Student: A lone tryptophan, with a phenylalanine beside it, marks the mostly helical site on this target, bacterial L factor. The binder is a nanobody, numbered sequentially along its chain.

The target sequence is MLKNALATLAQAQEESLGDNKPADDLLNLEGLDRDMAFKLAARGVCTLEDLADQGIDDLADIEGLTDEKAGELIMAARNICWFGDEA

The starting nanobody is QVQLVESGGGLVQAGGSLRLSCAASGSLSSDSESGWYRQAPGKQRELVAAIWSGGFILYADSVKGRFTLSRDNAKNTVYLQMNSLKPEDTAVYYCNVYDGRPYWGQGTQVTVSS

Co-folded model of the target and the binder:
């Protein structure tokens, strides 16, 4: 009984977080720390393509992220997505 | 569909100035973003300056304090004022507009001689 309740809670937590995890390309972006990558993923910005599509206003309410840093991250993602052929 | 036309490039001596213009035609949303990129021979295209719809402007470190990006919404035109030019600023300069996807101009050559 207790074991089933703990398993159900763990599964609910995992399902709640499962779609909002940073992808490897986002985690590997230079200048983006892991904590910020998870904050971005929590908003549905999980990949470099997602980040490249953001405007600064879309990220303005994320704690610890200045407009300058947000712009730098967006442009770094765009550099990879638009010009990168690092295949 | 959006067309971008750059102008204002050319040959200038080091320490000189140039002003680039980019006129956009077609339908752009109020959320469109504008900027300039450049590509020197043998190098990857790099950001020079970008302006977001809210007015925030980001400059590449190599041009801060020398280049100024501005926008004239009535003319649908962005400008890049380039002062204190250096030979390492030599490149093809591309206007960029992002509005759901990137749009690019044809490029204008800037050559800075020593």
């Amino acid at each position: 009984m207790l074991k089933n309740a703990l398993a159900t809670l763990a599964q609910a937590q995992e399902e709640s977080l499962g779609d909002n995890k940073p992808a490897d390309d986002l985690l590997n972006l230079e200048g983006l720390d892991r904590d910020m990558a998870f904050k971005l993923a929590a908003r549905g910005v999980c990949t470099l393509e997602d980040l490249a599509d953001q405007g600064i206003d879309d990220l303005a309410d994320i704690e610890g992220l200045t407009d300058e840093k947000a712009g730098e991250l967006i442009m770094a993602a765009r550099n990879i997505c638009w010009f990168g052929d690092e295949a | 569909q959006v067309q971008l036309v750059e102008s204002g490039g050319g040959l200038v001596q080091a320490g000189g100035s140039l002003r680039l213009s980019c006129a956009a035609s077609g339908s752009l949303s109020s959320d469109s973003e504008s900027g300039w990129y450049r590509q020197a021979p043998g190098k990857q295209r790099e950001l020079v300056a970008a302006i977001w719809s809210g007015g925030f402007i980001l400059y590449a470190d190599s041009v801060k304090g020398r280049f100024t990006l501005s926008r004239d919404n009535a003319k649908n035109t962005v400008y890049l004022q380039m002062n204190s030019l250096k030979p390492e600023d030599t490149a093809v300069y591309y206007c960029n507009v992002y509005d759901g996807r990137p749009y690019w101009g044809q490029g204008t050559q800037v050559t800075v001689s020593s």

What is the evidence here?

Tutor: Every structure and binding effect we discuss is predicted, and none is measured. Each mutant is compared with the parent sequence, the best design up to that point.

Student: What do the binder replacements E33Y and P102E do?

Tutor: They are predicted to destabilize the complex. In CDR1, Glu33 forms a salt bridge with the target's Arg78, whereas tyrosine only rests against that arginine and Met75. Glu102 in CDR3 touches the target's Trp82, as proline does. The lost charge pair may contribute.

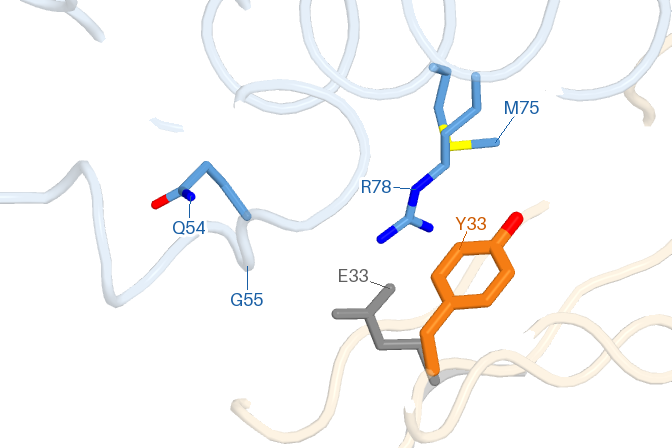
E33Y near the target's Met75 and Arg78, with the old side chain gray, the new one orange and target residues blue. Throughout, dashed lines are the polar contacts of just the one model drawn; a bond that most other predictions lack is treated as absent in the text.

Student: And E33N with Y98F?

Tutor: The predicted effect is about neutral, so the parent stays. Asn33 hydrogen-bonds to the target's Arg78, perhaps standing in for the salt bridge. In CDR3, Phe98 lacks tyrosine's hydroxyl and loses the hydrogen bond to the target's Asp53, but still lies against Arg78 and Trp82.

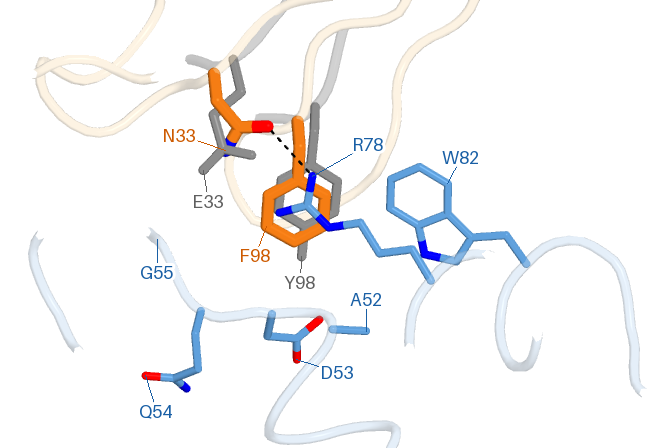
Y98F and E33N with the target's Asp53, Arg78 and Trp82.

Student: How about S34M and G54N?

Tutor: This mutant scores above the parent and takes its place. Neither residue at binder position 34 contacts the target consistently, nor does Gly54 in CDR2. Asn54, however, hydrogen-bonds to the target's Asp57 and Asp67. An amide donor suits those carboxylates, though Met34 could help indirectly.

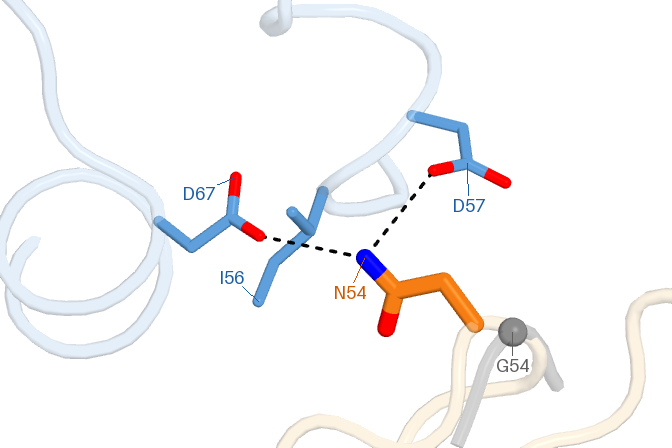
G54N beside the target's Asp57 and Asp67.

Student: What happens with L58G, Y98R and P102V?

Tutor: Together they are computed to be strongly unfavorable. Glycine removes Leu58's CDR2 contacts with the target's Gly71, Glu72 and Met75. Arg98 bonds to the backbone of the target's Asp53, but gives up aromatic packing and brings positive charge near Arg78. The binder's Asp31 also approaches the target's like-charged Asp57, while Val102 still touches Trp82.

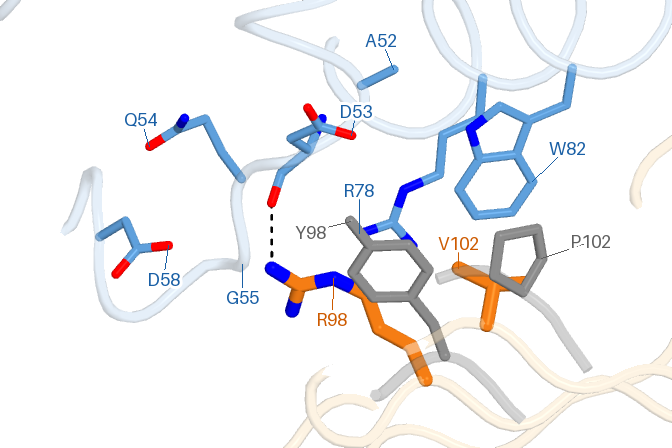
Y98R and P102V near the target's Asp53, Arg78 and Trp82.

Student: What about F56Q with L58T?

Tutor: The pair is predicted to stabilize the complex and is carried forward. Phe56 in CDR2 touches the target's Ile56, Asp67 and Glu68, but glutamine keeps only Ile56, and Thr58 merely grazes leucine's former partners. The binder's Tyr98 also loses its hydrogen bond. In exchange, framework Gln44 bonds to the target backbone at Asn79 and Phe83, and the binder's Trp52 reaches Ile74. A small shift in seating may explain the gain.

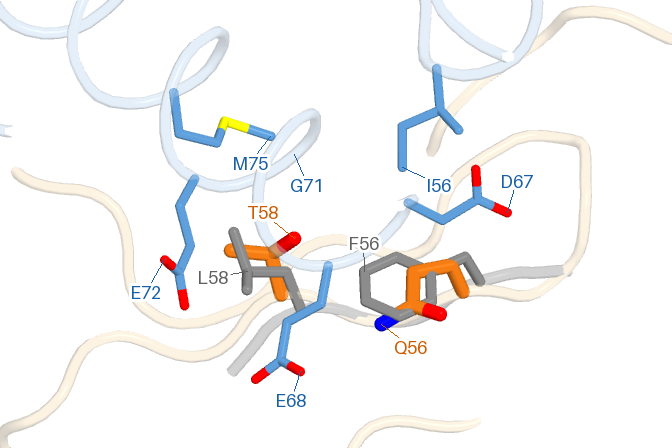
F56Q and L58T with the target's Ile56, Asp67, Glu68, Gly71, Glu72 and Met75.

Student: And S53T with T58S?

Tutor: That mutant scores far below the parent. Thr53 in CDR2 only brushes the target's Asp57, as serine does. Ser58 keeps a faint contact with the target's Gly71 and loses those with Glu72 and Met75. Such small differences don't explain so large a drop.

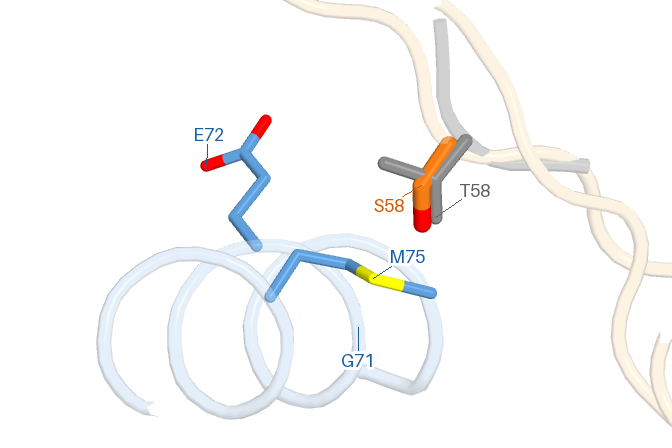
T58S facing the target's Gly71, Glu72 and Met75.

Student: How do E33D, W52M and P102V fare?

Tutor: Their predicted effect is negative. Asp33 preserves the salt bridge, and Val102 the contact with the target's Trp82. But Trp52 in CDR2 spans the target's Ile56, Gly71, Ile74, Met75 and Arg78, and methionine misses Gly71 and Arg78. A flexible chain probably covers this patch less well than a broad ring.

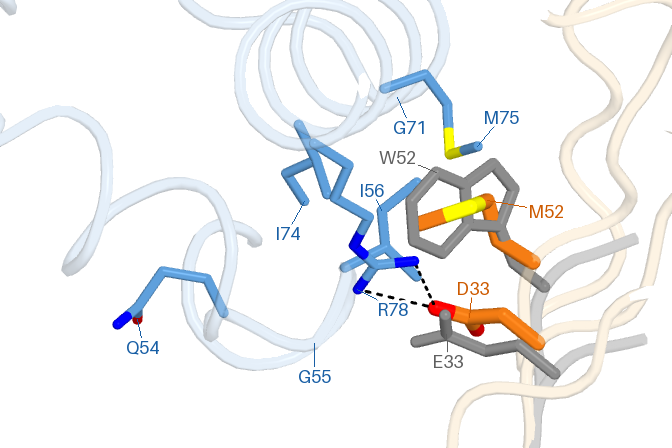
W52M and E33D with the target's Ile56, Gly71, Ile74, Met75 and Arg78.

Student: What comes of S53R and N96Q?

Tutor: They are computed to be unfavorable. Arg53 forms salt bridges with the target's Asp57 and Asp58, and Gln96 in CDR3 meets Trp82 more fully than asparagine. The binder's Tyr98 regains its hydrogen bond, while Asn54 loses its bond to the target's Asp67. Exposed salt bridges may not repay the cost of displacing water, but the cause is unclear.

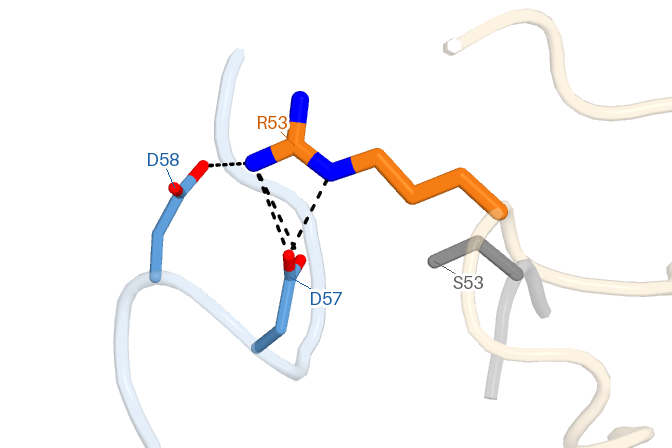
S53R beside the target's Asp57 and Asp58.

Student: And N54Y with P102F?

Tutor: This pair is predicted to destabilize the complex greatly. The parent's Asn54 bonds to the target's Asp67, and its Pro102 rests on Trp82. The mutant has no reliable modelled placement, so I can't describe new contacts. Either ring might be too bulky.

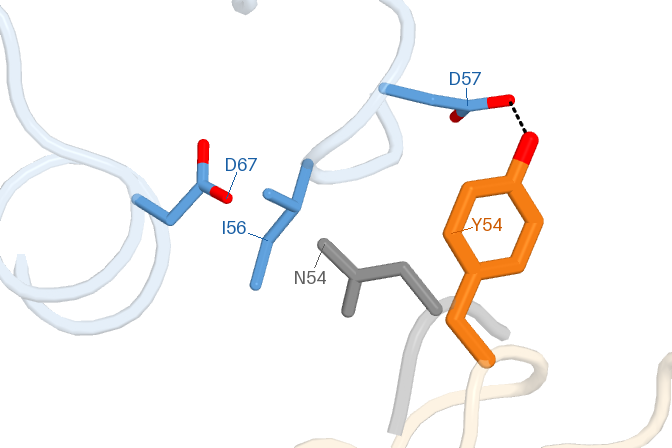
N54Y near the target's Ile56, Asp57 and Asp67.

Student: What do E33Q, T58N and N96Y give?

Tutor: The mutant scores about level with the parent, which stays. Gln33 trades the salt bridge for a hydrogen bond to the target's Arg78. Asn58 bonds to the backbone of the target's Glu68, and Tyr96 lies against Trp82. The binder's Gln44, though, loses its backbone bond to Asn79 and its packing against Phe83, so gains and losses may cancel.

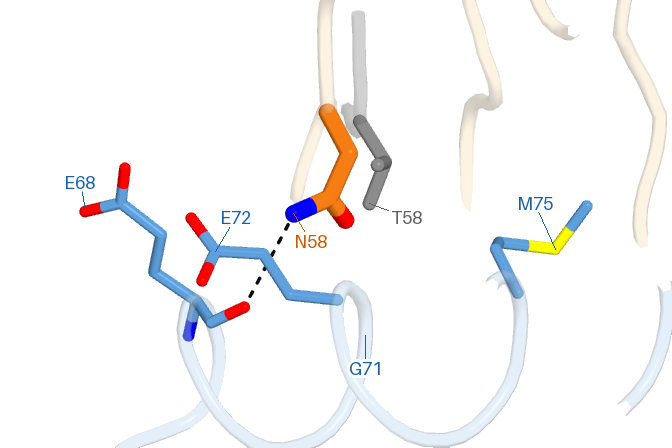
T58N with the target's Glu68, Gly71, Glu72 and Met75.

Student: How about N54L, T58F and Y98L?

Tutor: The predicted effect is strongly negative. Leu54 cannot offer asparagine's hydrogen bond to the target's Asp67, Phe58 adds bulk where threonine hardly touches, and Leu98 removes the ring lying on the target's Arg78 and Trp82. Any could matter, and the modelled placement is too uncertain to show new contacts.

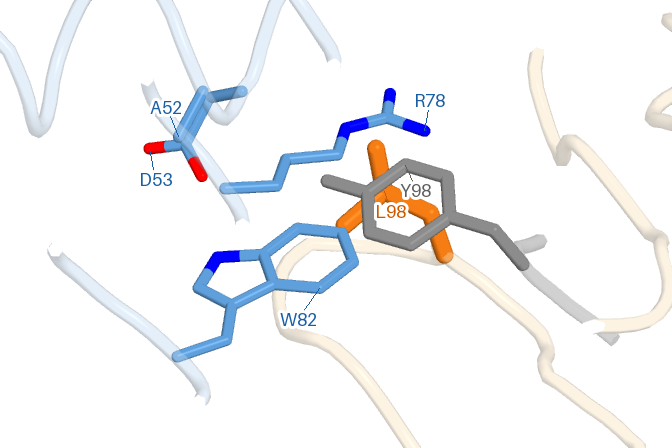
Y98L near the target's Asp53, Arg78 and Trp82.

Student: And W52H with S53K?

Tutor: They are computed to be highly unfavorable. His52 keeps the target's Ile56, Gly71 and Met75 but loses Ile74 and Arg78. Lys53, like serine, only skims the target's Asp57. The smaller, more polar ring likely suits this largely hydrophobic patch poorly.

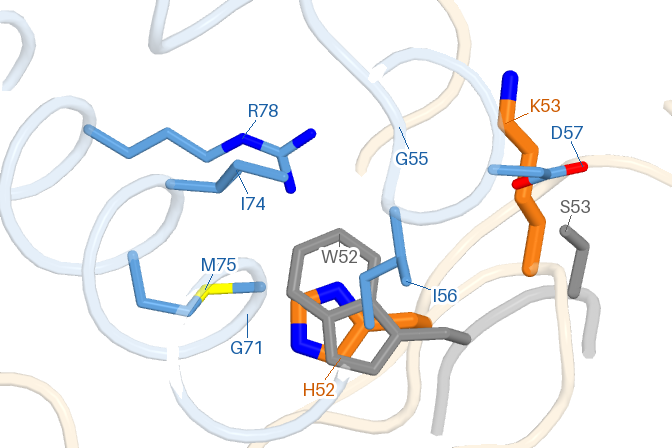
W52H and S53K with the target's Ile56, Asp57, Ile74, Met75 and Arg78.

Student: What follows from W52N and T58K?

Tutor: The mutant scores far below the parent, and the nanobody docks differently. Asn52 now meets the target's Phe83, and Lys58 its Trp82, both away from their former partners. Losing the tryptophan may remove an anchor, although lysine could also disturb the fit.

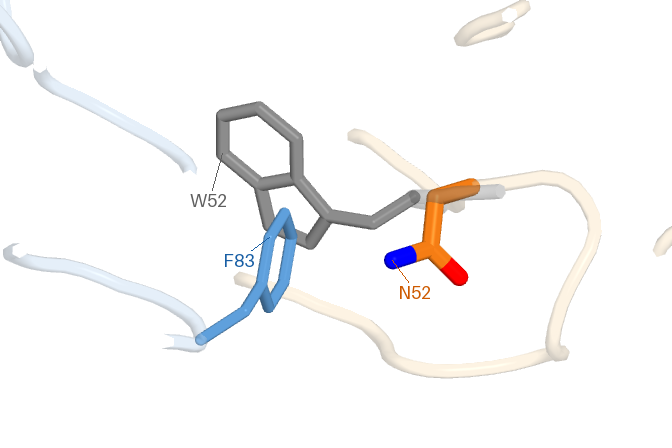
W52N near the target's Phe83, with the old binder laid onto the new pose.

Student: What about S32P, N54T and Q56F?

Tutor: They are predicted to stabilize the complex, and this mutant becomes the parent. Thr54 gives up the bond to the target's Asp67 and nestles against Asp57. Phe56 recovers the target's Asp67 and Glu68 alongside Ile56, and the binder's Trp52 reaches Gly55. Pro32, like serine, has no lasting target contact but might stiffen CDR1. Fuller packing plausibly helps, though no replacement is isolated.

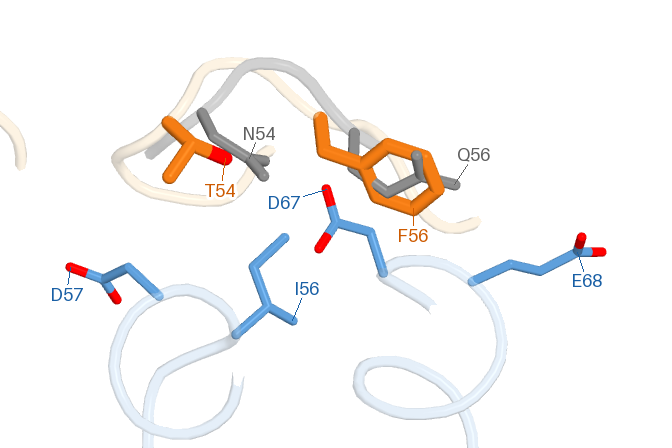
Q56F and N54T with the target's Ile56, Asp57, Asp67 and Glu68.

Student: And W52F with Y98F?

Tutor: The predicted effect is large and negative. Phe52 keeps tryptophan's hydrophobic partners but loses the target's Gly55 and Arg78. Phe98 keeps Arg78 and Trp82 and also touches the target's Asp53. Since Y98F appears in a neutral mutant earlier, I suspect the smaller ring at 52, although the parent differs.

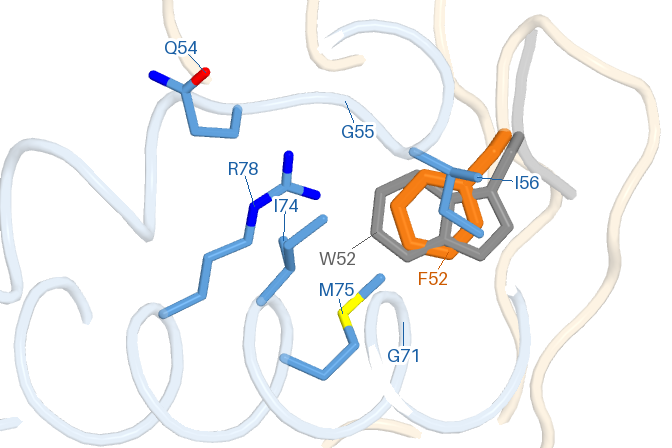
W52F with the target's Gly55, Ile56, Ile74, Met75 and Arg78.

Student: What do T54N, T58L and Y98F do?

Tutor: They are computed to be very unfavorable. Asn54 exchanges packing on the target's Asp57 for a bond to Asp67, Leu58 regains Gly71, Glu72 and Met75, and Phe98 again adds Asp53. The binder's Trp52 loses the target's Gly55, but the contacts hardly account for the size of the decline.

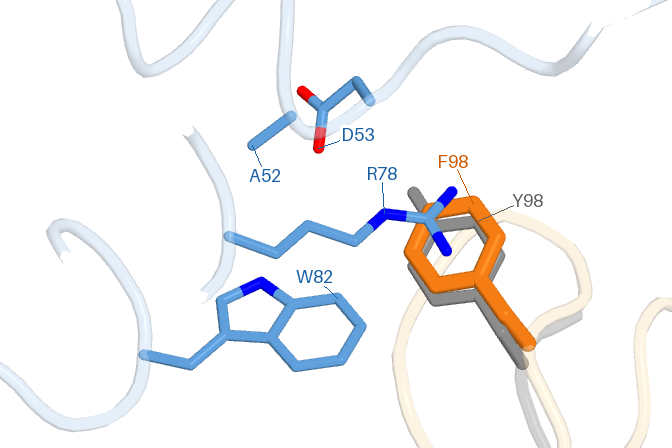
Y98F with the target's Asp53, Arg78 and Trp82.

Student: Which design comes out best?

Tutor: The one carrying S32P, S34M, G54T and L58T relative to the start, with Phe56 restored. It scores far above the starting nanobody, and its modelled interface is confident.

Its sequence is QVQLVESGGGLVQAGGSLRLSCAASGSLSSDPEMGWYRQAPGKQRELVAAIWSTGFITYADSVKGRFTLSRDNAKNTVYLQMNSLKPEDTAVYYCNVYDGRPYWGQGTQVTVSS

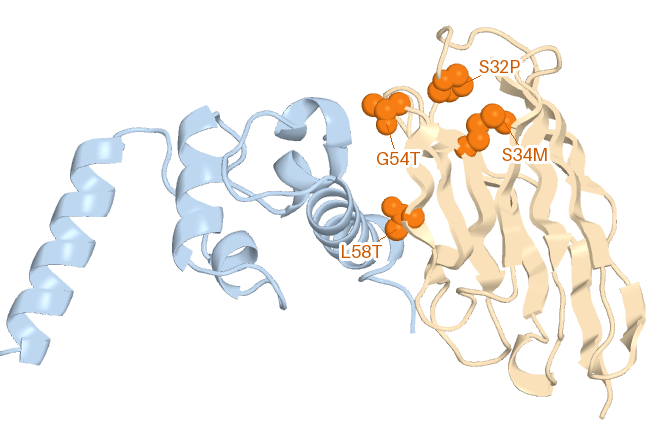
The final complex, with the target pale blue, the binder pale orange and side chains that differ from the start as orange spheres.

Student: So what does this target want from a binder?

Tutor: The predictions favor broad aromatic coverage. The binder's Trp52 spans the target patch around Ile56, Ile74 and Met75, helped by Phe56 and framework Leu47. The binder's Tyr98, Pro102 and Trp104 meet the target's Trp82, while Tyr37, Gln44, Arg45 and Trp104 surround Phe83. These framework residues are never varied.

The binder's Glu33 pairs with the target's Arg78, though hydrogen-bonding amides seem tolerated there. Compact threonines suit binder positions 54 and 58 in the best combination.

The predictions argue against shrinking Trp52, removing the ring at binder position 98 or putting positive charge there, and placing long basic side chains at 53. Every mutant combines replacements, so these preferences remain inferences.